# Editing a minibinder against a DUF448 protein

The target was a DUF448 domain-containing protein from Bacillota, possibly a single domain of it. Its binding site spanned strands, loops and helices and was rich in lysine and arginine.

Target sequence: MKKRKTPMRMCIACHEMKAKKELIRVVKSPEGEINIDLKGKVPGRGAYLCKNQICMDMAAKRRQLEKAFSIKIEQEVYEKLKAQLNEGEVD

Starting 68-residue minibinder: SYLESVRGQLESDDYYLLLAYQEALKKGNYKEAGRIRNEFINRVKYMSDDQRKRYIRIFLRIRRMYLQ

Backbone model:
């Protein structure tokens, strides 16, 4: 008998547990670089955000990625996240 | 290292979480280690029983290596 469980992650903004595929992954590489990971396969520590404007605005306003990774995060990262939402997602 | 010897039992994202945990413990950054422990617990709650047991065993072994 085989059990299947979808991997769950917590959104860093709203603190809700969601299926990993419902979230955008931001990855800190072993070298310290921050990238948006669209395929979920980039090596490194991940932080997760809901694919909606409210959570992305909250993360940017409260600097949630800086808290998650304990490093300075360039505004460009937050802008890329918002751009990704507009290209592939409707609230 | 022990973590590398069990890497094949871990999803890549989970491996990197435990690697960060190990590094935080090595540096004595127990506040960061505690945050990572909580994140790990949240992940394993949603795993199958077999996967959760394997993950917890690995986590406790790492913790024991760096805490007395």

All structures and binding effects were predicted by computer, and none was measured. The binder initially faced the site with helices 2 and 3. Each round edited the parent, the best design up to that point. Edits always refer to the binder, and target residues are labelled as such.

## Round 1: Y16N/I36E

Y16 in helix 2 rested on target loop residues P43 and G44, while I36 in helix 3 lay against target R45. The modelled interface deteriorated sharply, and the parent was kept. The variant had no reliable placement on the target. Both edits exchanged nonpolar surface for polar groups, which may have cost packing, but their effects could not be separated.

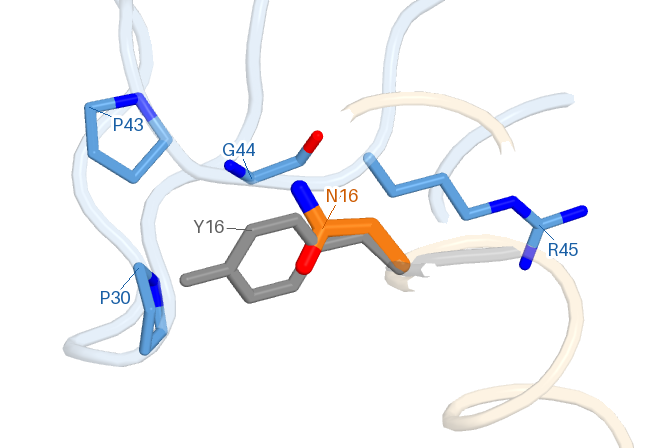
Y16N overlaid on the parent's pose near target P43 and G44, with the old side chain gray, the new one orange and target residues blue. Only one of the repeated predictions is pictured each time, with dashes for its possible hydrogen bonds; the discussion ignores those that don't recur across predictions.

## Round 2: N42S/R43E

In helix 3, N42 packed against target M17, and R43 against the similarly charged target R9. This pair made the modelled interface deteriorate and was dropped. E43 formed a salt bridge with target R9, and binder E11 and D13 gained bridges to target K20, but S42 only grazed the methionine. Lost packing may have outweighed the more complementary charges.

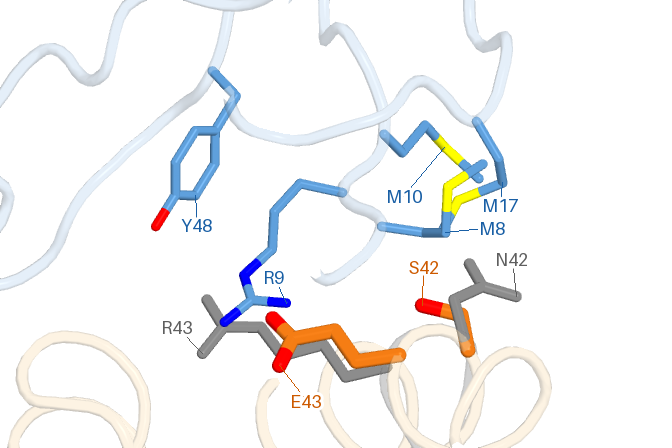
N42S/R43E beside target R9 and M17.

## Round 3: E32F

E32 in helix 3 formed a salt bridge with target R45. With phenylalanine there, the modelled interface improved, and the variant became the parent. F32 packed against target A68, F69 and S70, while binder L17 replaced I36 in packing on target R45. Covering this largely nonpolar patch was probably worth more than the surrendered ion pair.

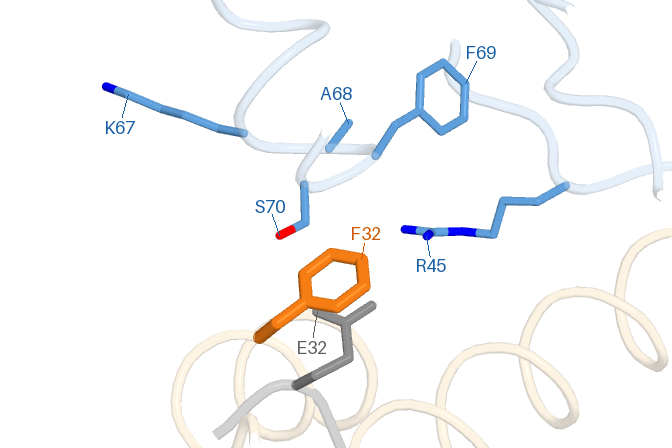
E32F with target R45, A68, F69 and S70.

## Round 4: N29D

The loop residue N29 only brushed target S70. The modelled interface was essentially unchanged, so the parent stayed. D29 made the same marginal contact, and its charge apparently found no use there.

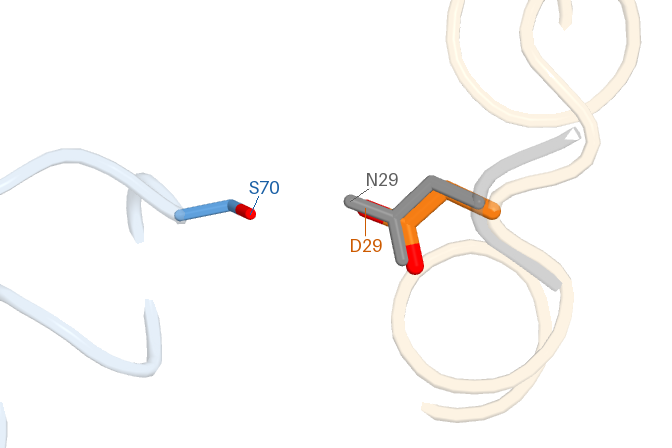
N29D next to target S70.

## Round 5: A20E/S48K

A20 in helix 2 scarcely reached target R45, and the loop residue S48 had no lasting target contact. The modelled interface improved, and both edits were carried forward. E20 packed on target R45 and formed salt bridges with it and target K28. K48 just grazed target K5, and binder R43 now lay near the like charge of target R45. The new bridges were a plausible source of the gain, although neither edit was tested alone.

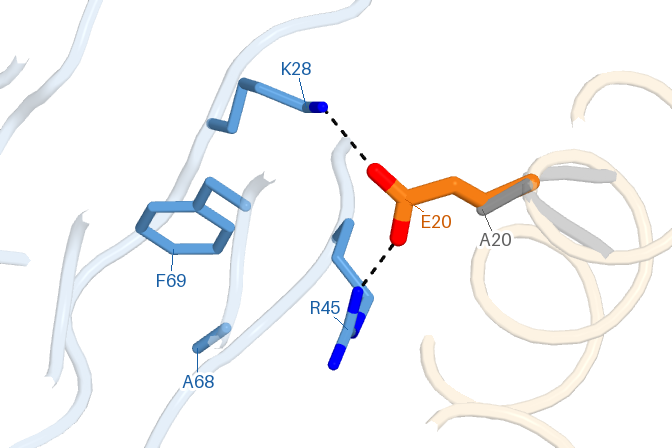
A20E with target K28 and R45.

## Round 6: Q51E

Q51 in helix 4 made no persistent contact with the target. The edit left the modelled interface about where it was and was not adopted. E51 also stayed out of contact. A new hydrogen bond from binder D13 to the backbone of target G46 brought no evident benefit.

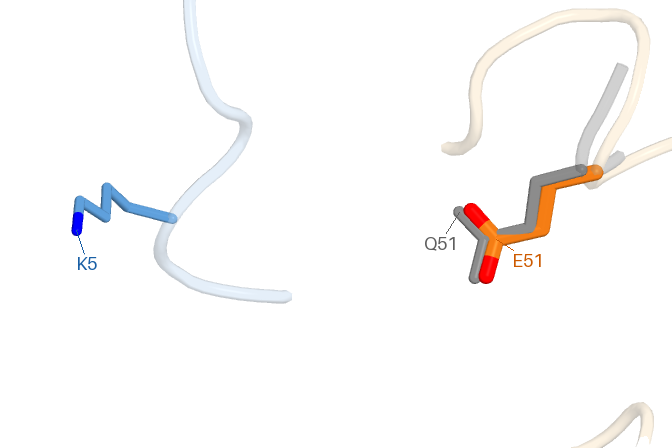
Q51E shown with target K5.

## Round 7: E20L/F32A

E20 paired with target K28 and R45, and F32 covered target A68, F69 and S70. A large deterioration of the modelled interface followed, leaving the parent in place. No dependable binding pose emerged. Leucine could not form salt bridges and alanine offered little packing surface, so either loss could have contributed.

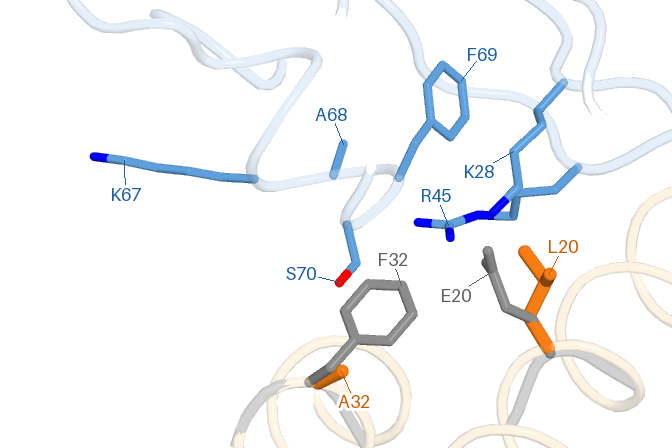
E20L/F32A overlaid on the parent's pose near target K28, R45 and F69.

## Round 8: D13E

D13 in helix 2 formed salt bridges with target R9 and R25 and a hydrogen bond with target Y48. Lengthening it caused the modelled interface to deteriorate, so aspartate was retained. E13 kept those interactions, added a bridge to target K20 and packed on target Y48. The contacts did not explain the result, though the more flexible glutamate may have been costlier to hold in position.

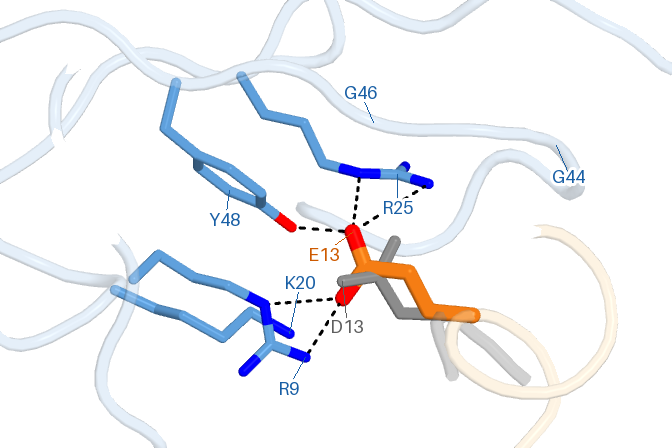
D13E among target R9, K20, R25 and Y48.

## Round 9: F32A

F32, which lay on target A68, F69 and S70, was now changed alone. The modelled interface deteriorated greatly, and the edit was rejected. A32 held no steady target contact, and a hydrogen bond gained between binder D13 and the target G46 backbone did not compensate. A methyl group was apparently too short to reach the patch. This edit alone could have accounted for the large drop in round 7.

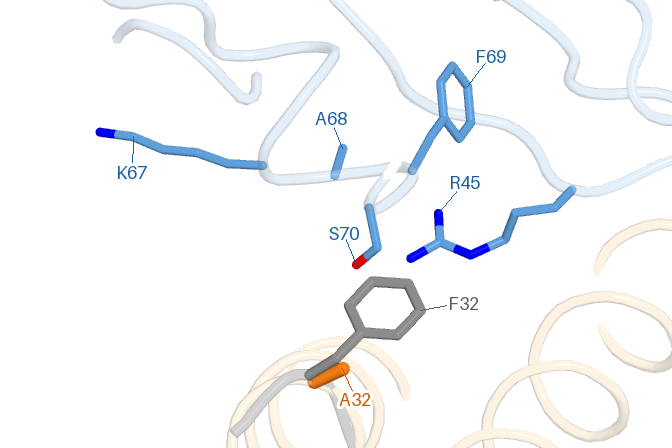
F32A facing target A68, F69 and S70.

## Round 10: Y16H/E20P

Y16 packed on target P30, P43 and G44, while E20 bridged target K28 and R45. Together the edits brought a steep deterioration in the modelled interface, and neither was kept. The binder's position became uncertain. Histidine offered a smaller, more polar ring, and proline both removed the acid and risked distorting helix 2.

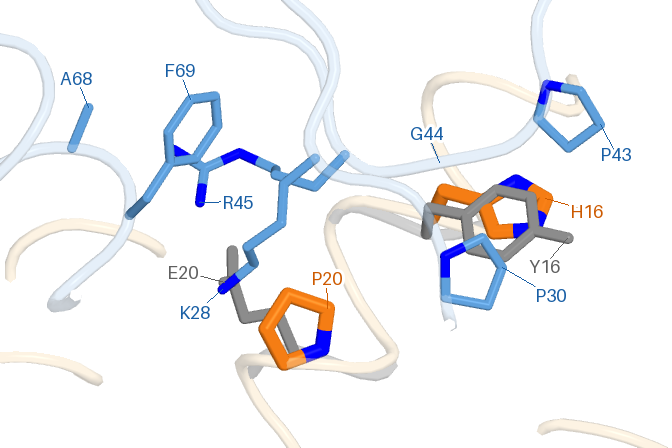
Y16H/E20P overlaid on the parent's pose near target K28, P30, P43 and R45.

## Round 11: E20R

This single edit reversed the charge of E20, the partner of target K28 and R45. The parent was retained because the modelled interface deteriorated severely. The variant could not be placed with confidence. A bulky cation facing two other cations probably turned attraction into repulsion.

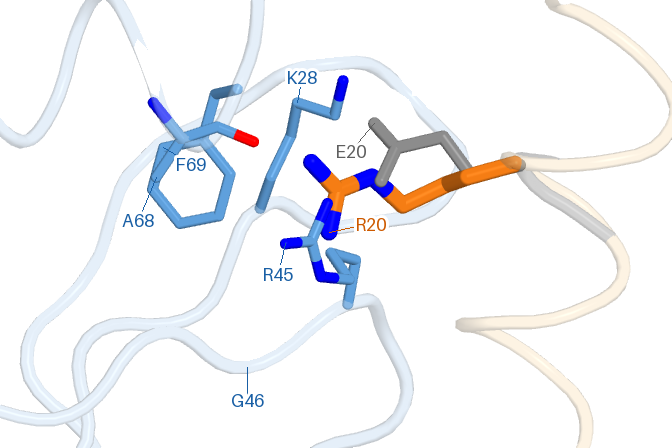
E20R overlaid on the parent's pose beside target K28 and R45.

## Round 12: Y16Q/Q51K

Y16 spanned target P30, P43 and G44, whereas Q51 had no steady partner. The modelled interface deteriorated by a wide margin, and the pair was discarded. Q16 touched only target G44, and K51 remained uninvolved. Aromatic rings stack well on prolines, so losing both proline contacts was the likelier cause, although the added positive charge could not be ruled out.

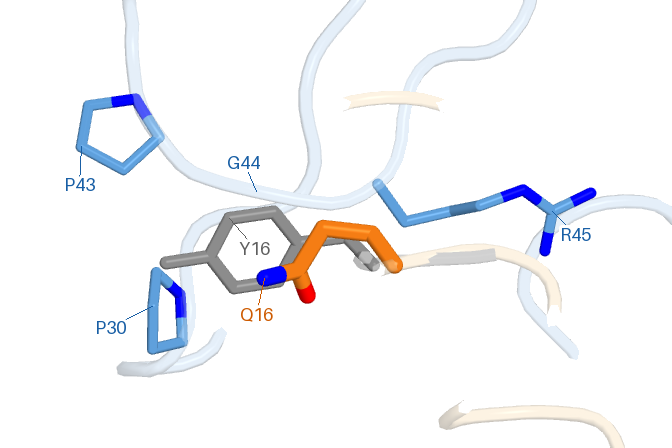
Y16Q with target P30, P43 and G44.

## Round 13: D13G/I36Y

D13 engaged target R9, R25 and Y48, while I36 by now only skimmed target R45. The result was a major deterioration of the modelled interface, with no change of parent. No trustworthy pose was found. Glycine removed the carboxylate and may have loosened helix 2, while the bulkier tyrosine may have crowded its neighbours.

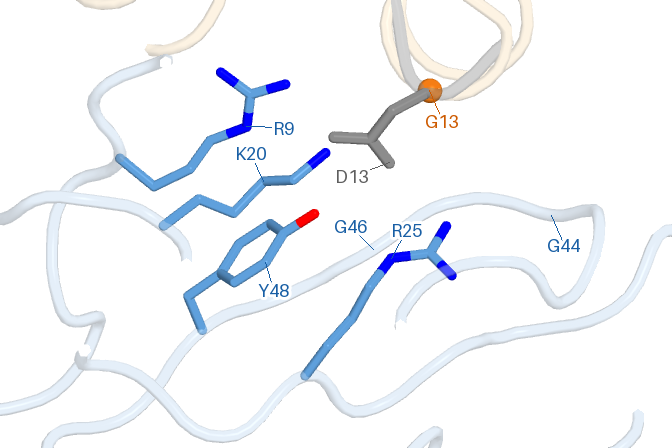
D13G overlaid on the parent's pose near target R9, R25 and Y48.

## Round 14: E20D/K48L

E20 bridged target K28 and R45, and K48 lightly touched target K5. The modelled interface improved, making this variant the parent. D20 lost the bridge to target K28 but kept its bridge and packing with target R45, on which binder Y16 now packed too. L48 packed against target K5. Leucine may have suited that lysine's hydrocarbon stem without repelling its charge, and the shorter acid may have allowed a closer fit. Neither edit could be credited separately.

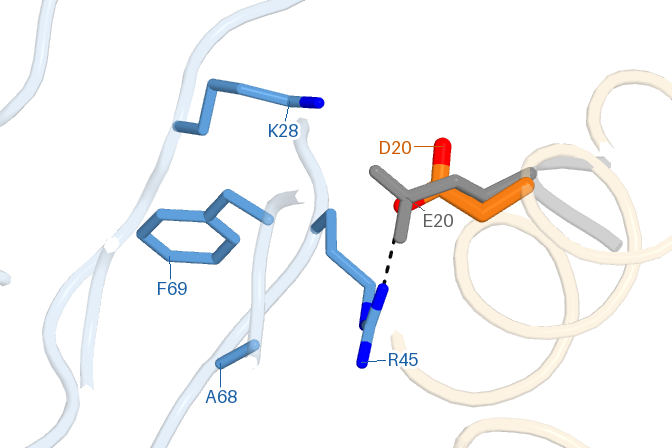
E20D with target K28 and R45.

## Round 15: F32V/L48K

F32 sat on target A68, F69 and S70, and L48 on target K5. With these edits the modelled interface deteriorated markedly, so the parent stood. V32 reached only target S70, and K48 merely brushed target R4. The parent's hydrogen bond from N29 to target S70 and its packing of R35 on target K67 also vanished, though D13 gained a hydrogen bond to the target G46 backbone. As with alanine, a smaller residue at 32 seemed unable to cover the patch, and the lysine may have added to the loss.

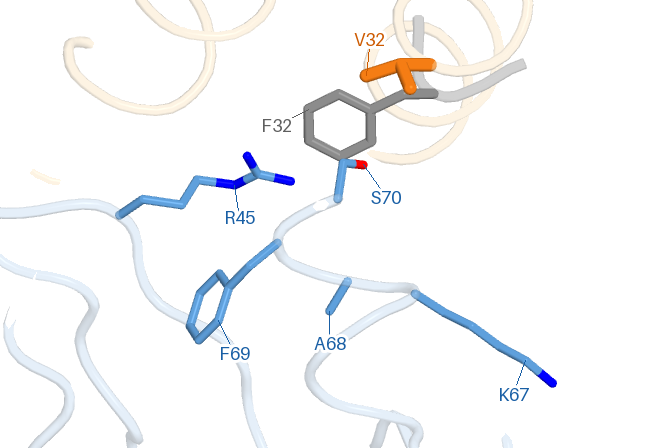
F32V facing target K67, A68, F69 and S70.

## Round 16: D14S/L17Y

In helix 2, D14 formed a salt bridge with target R9, and L17 packed on target R45. The modelled interface deteriorated heavily, and both edits were set aside. There was no credible pose to inspect. Serine lacked the charge to pair with arginine, and tyrosine may have been too large for the leucine's space.

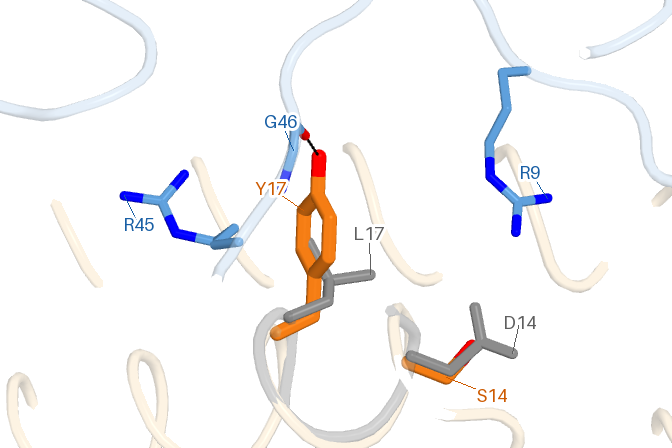
D14S/L17Y with target R9 and R45.

## Round 17: D13R/R35K

D13 was held by target R9, R25 and Y48, and R35 in helix 3 lay along target K67. Here the modelled interface deteriorated drastically, and the parent remained. The binder had no well-defined placement. Putting arginine beside two target arginines seemed more disruptive than the conservative lysine swap, but the two were only tested together.

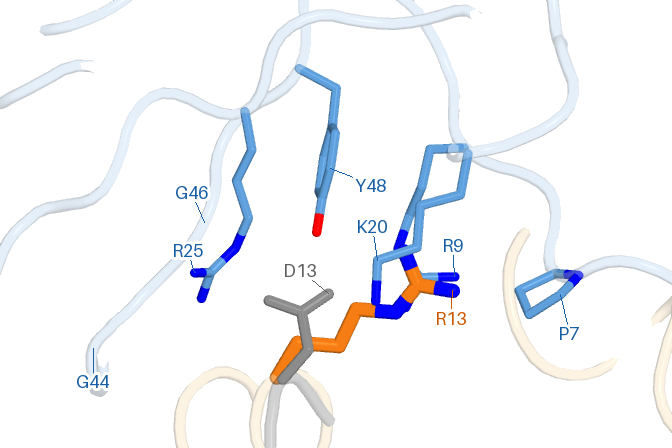
D13R overlaid on the parent's pose among target R9, R25 and Y48.

## Round 18: Y16V/N29L

Y16 packed on target P30, P43, G44 and R45, and N29 donated or accepted a hydrogen bond at target S70. Neither edit was adopted, as the modelled interface deteriorated substantially. No convincing pose remained. Valine probably could not replace the ring's broad surface, and leucine's side chain could not hydrogen-bond.

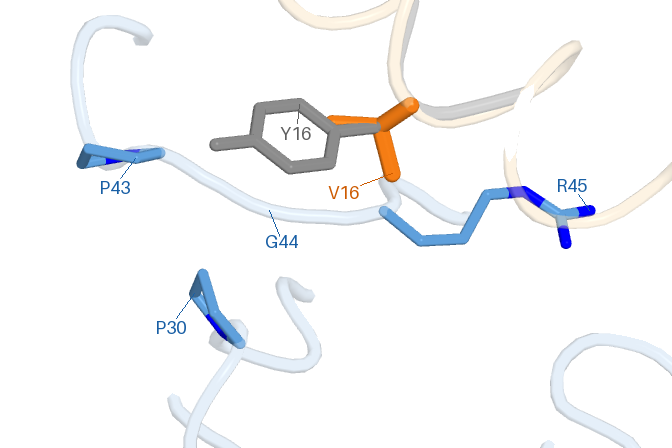
Y16V overlaid on the parent's pose near target P30, P43, G44 and R45.

## Round 19: D13S/D20K

D13 paired with target R9 and R25 and hydrogen-bonded to target Y48, while D20 paired with target R45. A pronounced deterioration of the modelled interface left the parent unchanged. The binding pose was again unresolved. Two acids were gone, and the new lysine probably met repulsion like that inferred in round 11.

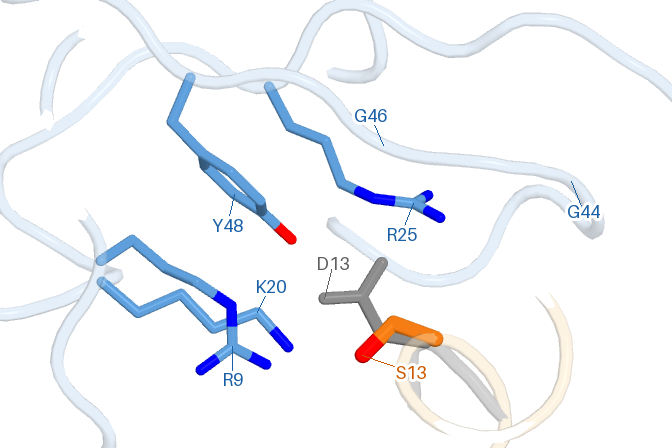
D13S overlaid on the parent's pose near target R9, R25 and Y48.

## The final design

The best design came from round 14 and differed from the start by A20D/E32F/S48L. Its modelled interface was greatly improved and was predicted with confidence.

Final sequence: SYLESVRGQLESDDYYLLLDYQEALKKGNYKFAGRIRNEFINRVKYMLDDQRKRYIRIFLRIRRMYLQ

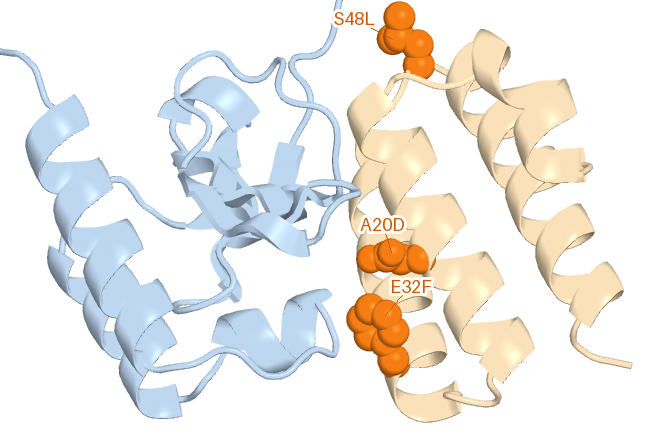
The final complex, with the target pale blue, the binder pale orange and side chains that differ from the start as orange spheres.

## What the target wanted

The predictions favored acids facing the target's arginines: D13 at target R9 and R25, D14 at target R9, and D20 and E39 at target R45. Aspartate outperformed glutamate at 13, while either acid served at 20. E39 was never varied, and D14 only within a pair.

They also favored two aromatic anchors. F32 on target A68, F69 and S70 had direct support from single edits. Every replacement of Y16, which covered target P30, P43, G44 and R45, fared far worse, though always alongside a second edit. Further packing came from L17 on target R45, R35 on target K67, N42 and Y46 on target M17, and L48 on target K5.

The changes to avoid, according to the predictions, were shrinking either aromatic, removing the acid at 13, and placing a positive charge at 13 or 20. Acids at the peripheral positions 29 and 51 made little difference, and extra salt bridges did not by themselves ensure a better modelled interface.